A nanobody against a RelE/ParE family toxin

A phenylalanine on a helix, in the company of leucines and an isoleucine, marks the site studied here on a type II toxin-antitoxin system RelE/ParE family toxin from Chitinophagaceae. All structures and outcomes below are computational predictions, and none has been checked by experiment.

Target: MAYRLIILKAAADDTTEAYNYYEDIQPGLGDRFLAELLVRFNEISRHPQYYGFIDEQHIIRDVKLKSFPYLVVYEIESEAVVIYSVHCAYRNPDKRIRK

Starting nanobody: QVQLVESGGGSVQAGGSLRLSCAASGNISSDYPVGWFRQAPGKEREGVAALDQDRNLYYYADSVKGRFTVSLDNAKNTVYLQMNSLKPEDTALYYCAAFKGPGGLLRFYNGDEIYWGQGTQVTVSA

The two are predicted to dock like this:
């Protein structure tokens, strides 16, 4: 049974920022980023417990994209997965968890 | 081409509930992410809730998460917004939207092409 994914505004904004960045480098590269991101979202929806924790309370998890240096940061809440951020792995790690 | 018509707005006291409907012309398949925006007087239009049913992907603004639920009835080609525990700050003109283009819902505020309804007023009194 697949979990419902709920994307927060901050994560949607992160995705838009990444998309625009890659399109500025090369037309179509942003589309490739989005396609890989959606594949990763599907994997999280089906097996959200597979990926490890990044916080001391063992609530927040992350997973890396394969071809892009980005992390999807999320939490499992009852019957849904909440996507908190889509964060560039080379940025400040302390900002991976957002309110 | 998609045409969207909202209904179900009205006045309600704080703590109450309303259900907005958005009837779509044309074929809103599960491939079209759909959602709701709102605009209060003097404020910019903001995204409220949206779904991409094929990807089981949902968006909710932080201020409405847990209180509002967006859904799609494919048989009726109708998008709903169930609004519970309403607050005065939810008062706004609510618009239905449908998103066309790569990434759809993931580019919620910056999608390639967005179709808009005309809006329905929601007023929540203290």
């Amino acid at each position: 049974m697949a979990y419902r994914l709920i994307i927060l505004k901050a994560a949607a904004d992160d995705t838009t920022e990444a998309y625009n960045y890659y399109e500025d480098i090369q037309p179509g590269l942003g589309d490739r980023f989005l396609a890989e991101l959606l594949v990763r979202f599907n994997e999280i929806s089906r097996h959200p417990q597979y990926y490890g924790f990044i916080d001391e309370q063992h609530i927040i998890r992350d997973v890396k994209l394969k071809s892009f240096p980005y992390l999807v940061v999320y939490e499992i809440e009852s019957e849904a997965v909440v996507i908190y951020s889509v964060h560039c792995a080379y940025r400040n790690p302390d900002k991976r968890i957002r309110k | 081409q998609v045409q969207l018509v909202e209904s179900g707005g009205g006045s309600v006291q704080a703590g109450g509930s309303l259900r907005l409907s958005c009837a779509a012309s044309g074929n809103i398949s599960s491939d079209y992410p759909v959602g709701w925006f709102r605009q209060a007087p003097g404020k910019e239009r903001e995204g409220v809730a949206a779904l991409d049913q094929d990807r089981n992907l949902y968006y909710y603004a932080d201020s409405v998460k847990g209180r509002f639920t967006v859904s799609l009835d494919n048989a009726k080609n109708t998008v709903y917004l169930q609004m519970n525990s309403l607050k005065p700050e939810d008062t706004a003109l609510y618009y239905c939207a449908a998103f066309k283009g790569p990434g759809g819902l993931l580019r919620f505020y910056n999608g390639d092409e967005i179709y808009w309804g005309q809006g329905t007023q929601v007023t929540v009194s203290a």

That phenylalanine is the target's F41. The site spans a strand (L5 to I7) and helical residues including T15, T16, Y19, L34 and L38. Both chains are numbered sequentially, without an antibody numbering scheme. Every mutation is in the nanobody, and each variant is compared with the baseline, the best design up to that point.

Q: What does L57->I in CDR2 do?

A: The variant ranks far worse. L57 packs against the target's L5, I7 and F41, whereas isoleucine yields no reliable pose. The two are equally large and hydrophobic, so branching closer to the backbone probably spoils the fit.

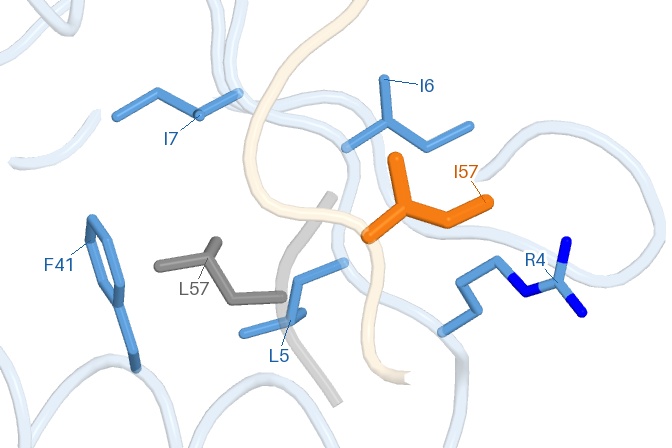
L57->I laid onto the earlier pose near target L5, I7 and F41, with the old side chain gray, the new one orange and target residues blue. The close-ups each come from a single predicted structure, whose polar contacts are dashed; the discussion ignores those that don't recur across predictions.

Q: How does L106->F in CDR3 fare?

A: It ranks far worse. The leucine nestles among target T15, L34, L38 and F41, and with phenylalanine the complex becomes uncertain. A rigid ring may be too bulky for this space between helices.

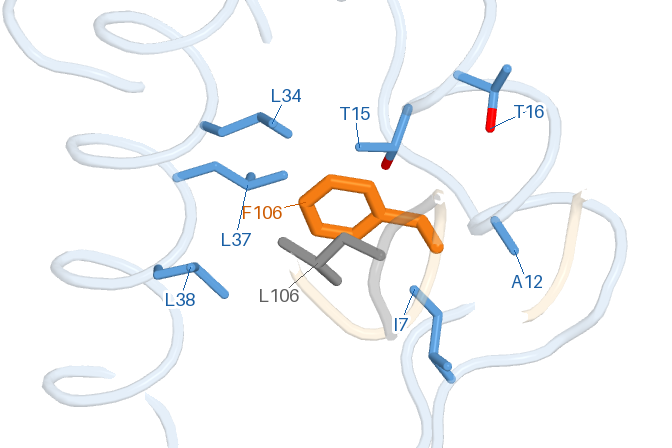
L106->F among target T15, L34 and L38.

Q: What follows from Y58->A in CDR2?

A: A much worse rank follows. Y58 rests against target R4 and forms backbone hydrogen bonds with L5 and I7, as paired strands do. Alanine could make those bonds too, yet no dependable pose emerges, suggesting that the ring supports the pairing.

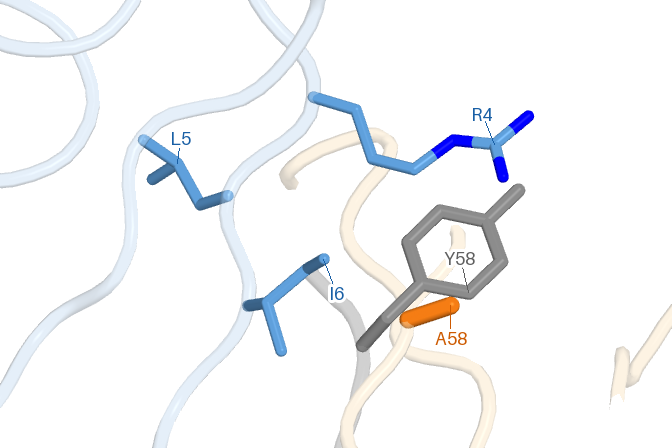
Y58->A laid onto the earlier pose beside target R4, L5 and I6.

Q: And R55->Y, also in CDR2?

A: This variant ranks better and becomes the baseline. Both side chains lie against target L38, but an aromatic face plausibly suits a leucine better than a charged arginine does. Elsewhere, the nanobody's R107 gains a hydrogen bond to target Y19, which may contribute.

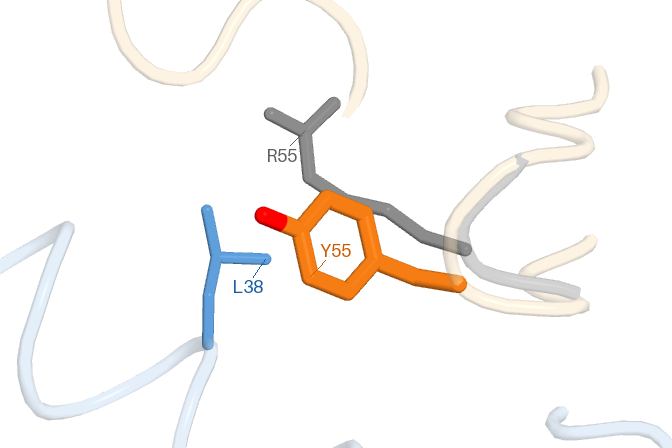
R55->Y next to target L38.

Q: With Y55 in place, what does Y58->A do?

A: Again it ranks far worse. The baseline's R4 contact and backbone bonds to target L5 and I7 give way to an unresolved pose, so the gain at position 55 does not compensate.

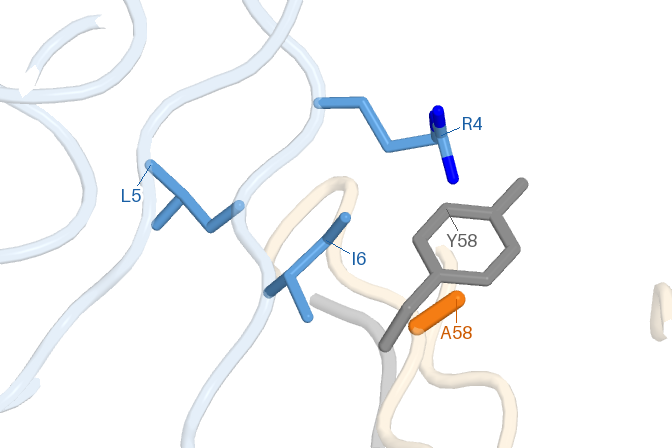
Y58->A laid onto the Y55 baseline's pose near target R4, L5 and I6.

Q: How does Y55->A compare?

A: It falls to a far worse rank. Tyrosine covers target L38, while alanine leaves the placement of the nanobody in doubt. A methyl group probably cannot reach far enough.

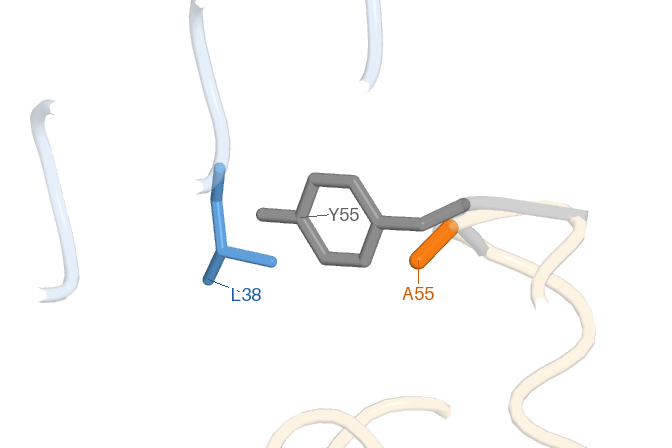
Y55->A laid onto the earlier pose by target L38.

Q: What happens with L57->W?

A: The result ranks far worse. Leucine's fit against target L5, I7 and F41 is replaced by no trustworthy pose. Tryptophan likely crowds the spot, and together with isoleucine it suggests that shape matters beyond hydrophobicity.

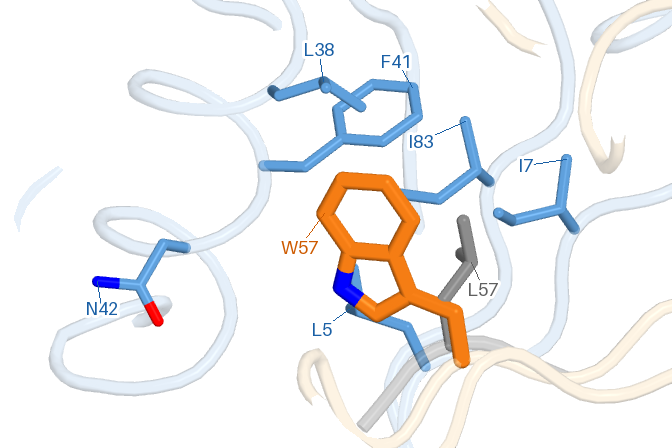
L57->W among target L5, I7, L38 and F41.

Q: What is the effect of P102->N in CDR3?

A: The rank is about the same, and the baseline keeps proline. P102 only grazes target L34, while asparagine sits against D31 and hydrogen bonds to it. The new bond may merely offset the cost of displacing water or losing proline's rigidity.

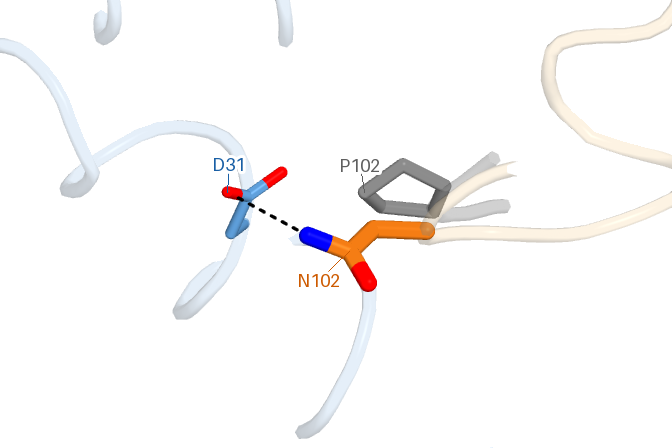
P102->N beside target D31.

Q: Where does Y58->T land?

A: It ranks far worse. Threonine keeps the backbone bonds to target L5 and I7 and adds a hydrogen bond to the L5 backbone, but it loses the packing on R4. As with alanine, the missing ring is the likely cause, since aromatic faces stack well on arginine.

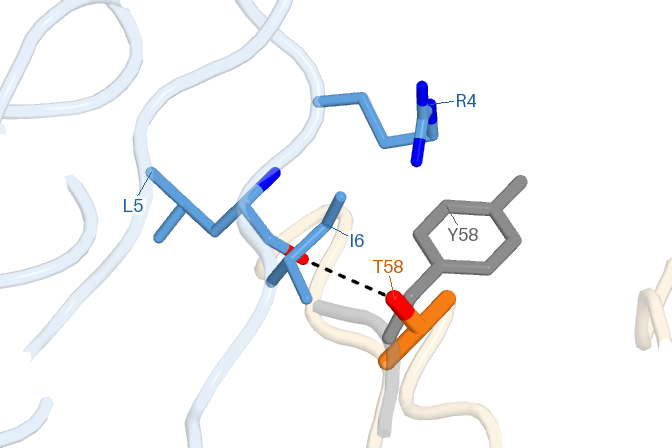
Y58->T alongside target R4, L5 and I6.

Q: What about Y55->N?

A: Its rank is much worse. Asparagine still meets target L38, but the nanobody shifts. Considering arginine, tyrosine, alanine and asparagine together, this position seems to need a large side chain with ample nonpolar surface.

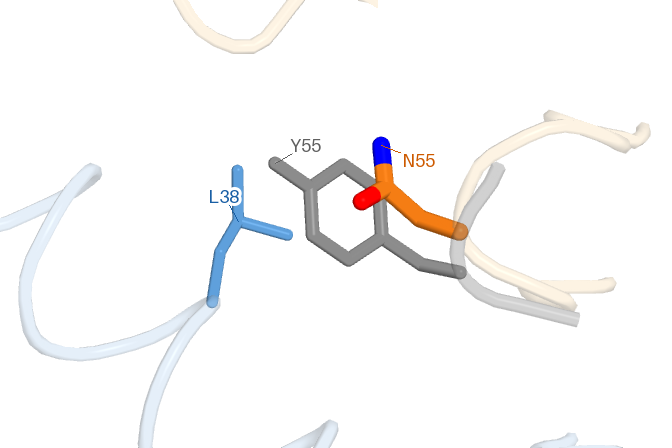
Y55->N by target L38.

Q: How does Y109->R in CDR3 turn out?

A: Far worse is how it ranks. Y109, which touched target K9 at the start, has no consistent contact in this baseline. Arginine brushes T16, the pose moves, and the nanobody's N56 loses its packing on R4. A positive charge near target K9 may be unwelcome, though the contacts do not establish this.

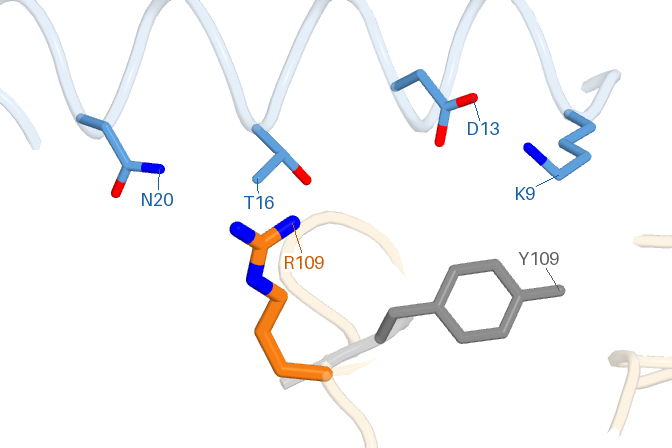
Y109->R near target K9, D13 and T16.

Q: And Y109->L?

A: The rank hardly changes, so tyrosine stays. Neither residue holds a lasting target contact, and the hydrogen bond from the nanobody's R107 to target Y19 disappears without evident cost. The ring itself seems dispensable.

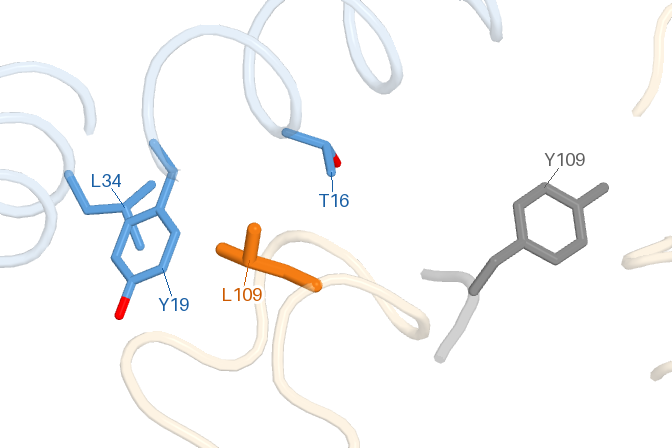
Y109->L, with the old binder laid onto the new pose, near target T16, Y19 and L34.

Q: What does R107->H in CDR3 change?

A: It ranks about level with the baseline and is not kept. Arginine packs on target Y19 and L34 and hydrogen bonds to Y19. Histidine drops that bond, retains both packing contacts and adds T16, suggesting that covering this surface matters more than the bond.

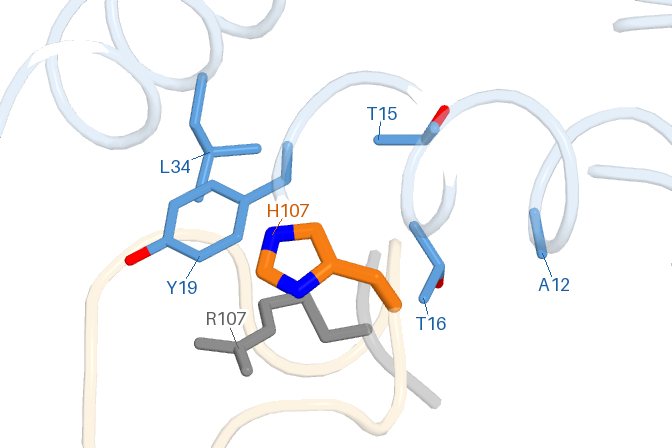
R107->H against target T16, Y19 and L34.

Q: How does N56->V in CDR2 fare?

A: The variant ranks far worse. N56 hydrogen bonds to the backbone of target Y3, leans on R4 and pairs its own backbone with L5. Valine gives no credible pose, perhaps because its nonpolar side chain cannot replace the amide's hydrogen bonding.

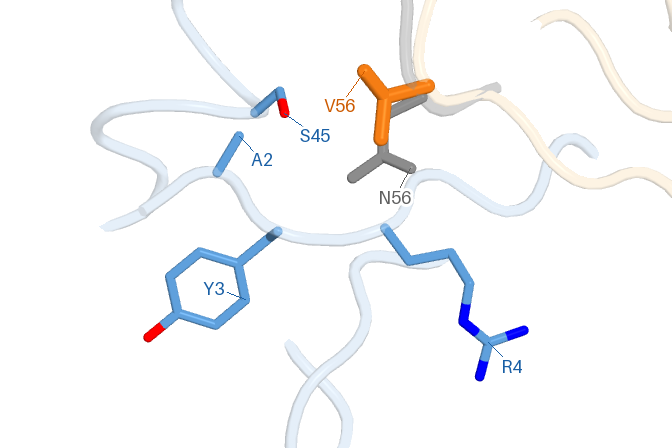
N56->V laid onto the earlier pose near target Y3 and R4.

Q: What comes of Y59->A, at the end of CDR2?

A: A far worse rank results. Y59 lies across target I7 and K9, and with alanine the docking is unsettled. The ring probably shields the isoleucine and the hydrocarbon part of the lysine, which alanine is too small to do.

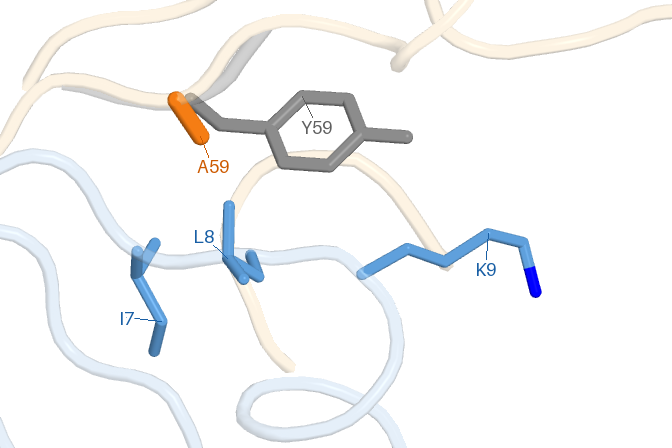
Y59->A laid onto the earlier pose by target I7, L8 and K9.

Q: What does L105->F in CDR3 do?

A: It ranks better and joins Y55 in the baseline. Leucine has no stable target contact, and phenylalanine just skims I7. Meanwhile the nanobody's L106 gains target A12 and loses F41, and R107 loses its hydrogen bond to Y19. So light a touch hardly explains the gain, which may come from reseating the loop.

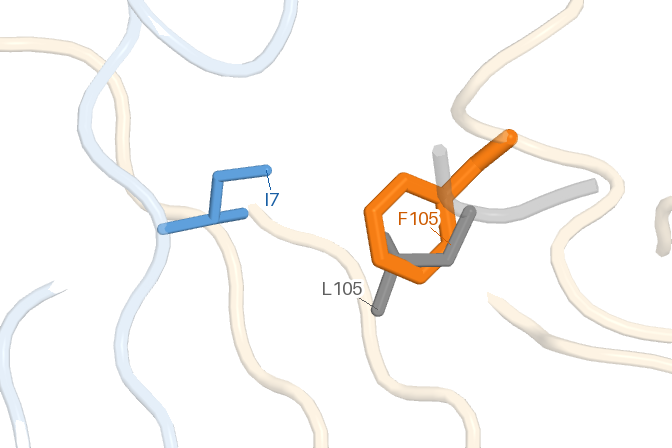
L105->F near target I7.

Q: From there, what does F105->Y do?

A: The variant ranks far worse. The faint contact with target I7 vanishes, too small a change to account for the drop. The added hydroxyl may be poorly accommodated where nonpolar leucine and phenylalanine are tolerated.

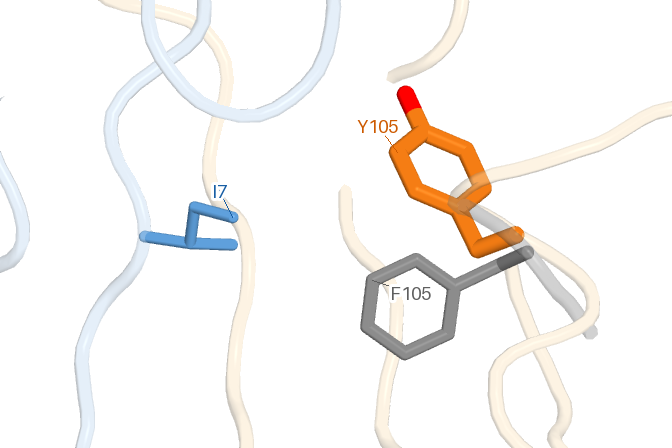
F105->Y near target I7.

The best design overall carries R55->Y and L105->F. It ranks far better than the start, and its interface is predicted with confidence.

Final nanobody: QVQLVESGGGSVQAGGSLRLSCAASGNISSDYPVGWFRQAPGKEREGVAALDQDYNLYYYADSVKGRFTVSLDNAKNTVYLQMNSLKPEDTALYYCAAFKGPGGFLRFYNGDEIYWGQGTQVTVSA

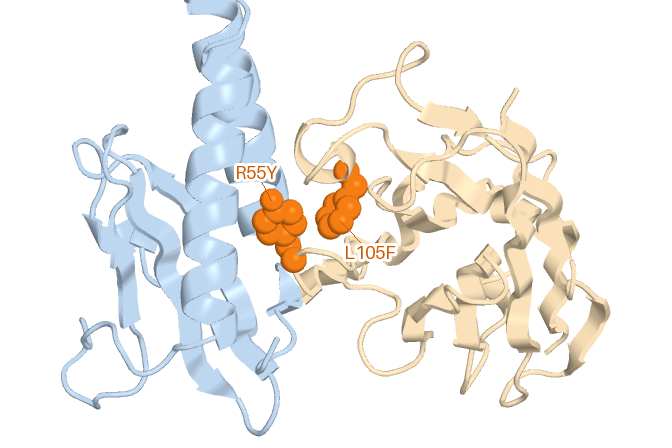
The final complex, with the target pale blue, the nanobody pale orange and the side chains that differ from the start as orange spheres.

The predictions favor a nanobody whose CDR2 pairs backbone to backbone with the target's L5 and I7. Along that stretch they favor a large aromatic at 55 over L38, asparagine at 56 bonding to the Y3 backbone, leucine at 57 against L5, I7 and F41, and tyrosines at 58 on R4 and at 59 on I7, K9 and A12.

In CDR3 they favor phenylalanine at 105 and leucine at 106, which in the final model packs on target I7, A12, T15 and L34 and makes a backbone hydrogen bond with T16. Position 107 covers Y19 and L34. Its arginine also forms a salt bridge with D31 in the final model, although histidine does about as well on the earlier baseline. Asparagine at 102 and leucine at 109 are tolerated without benefit.

The changes predicted to hurt are small side chains at 55, 58 or 59, valine at 56, rebranching or enlarging L57, a ring at 106, a hydroxyl on the ring at 105, and arginine at 109.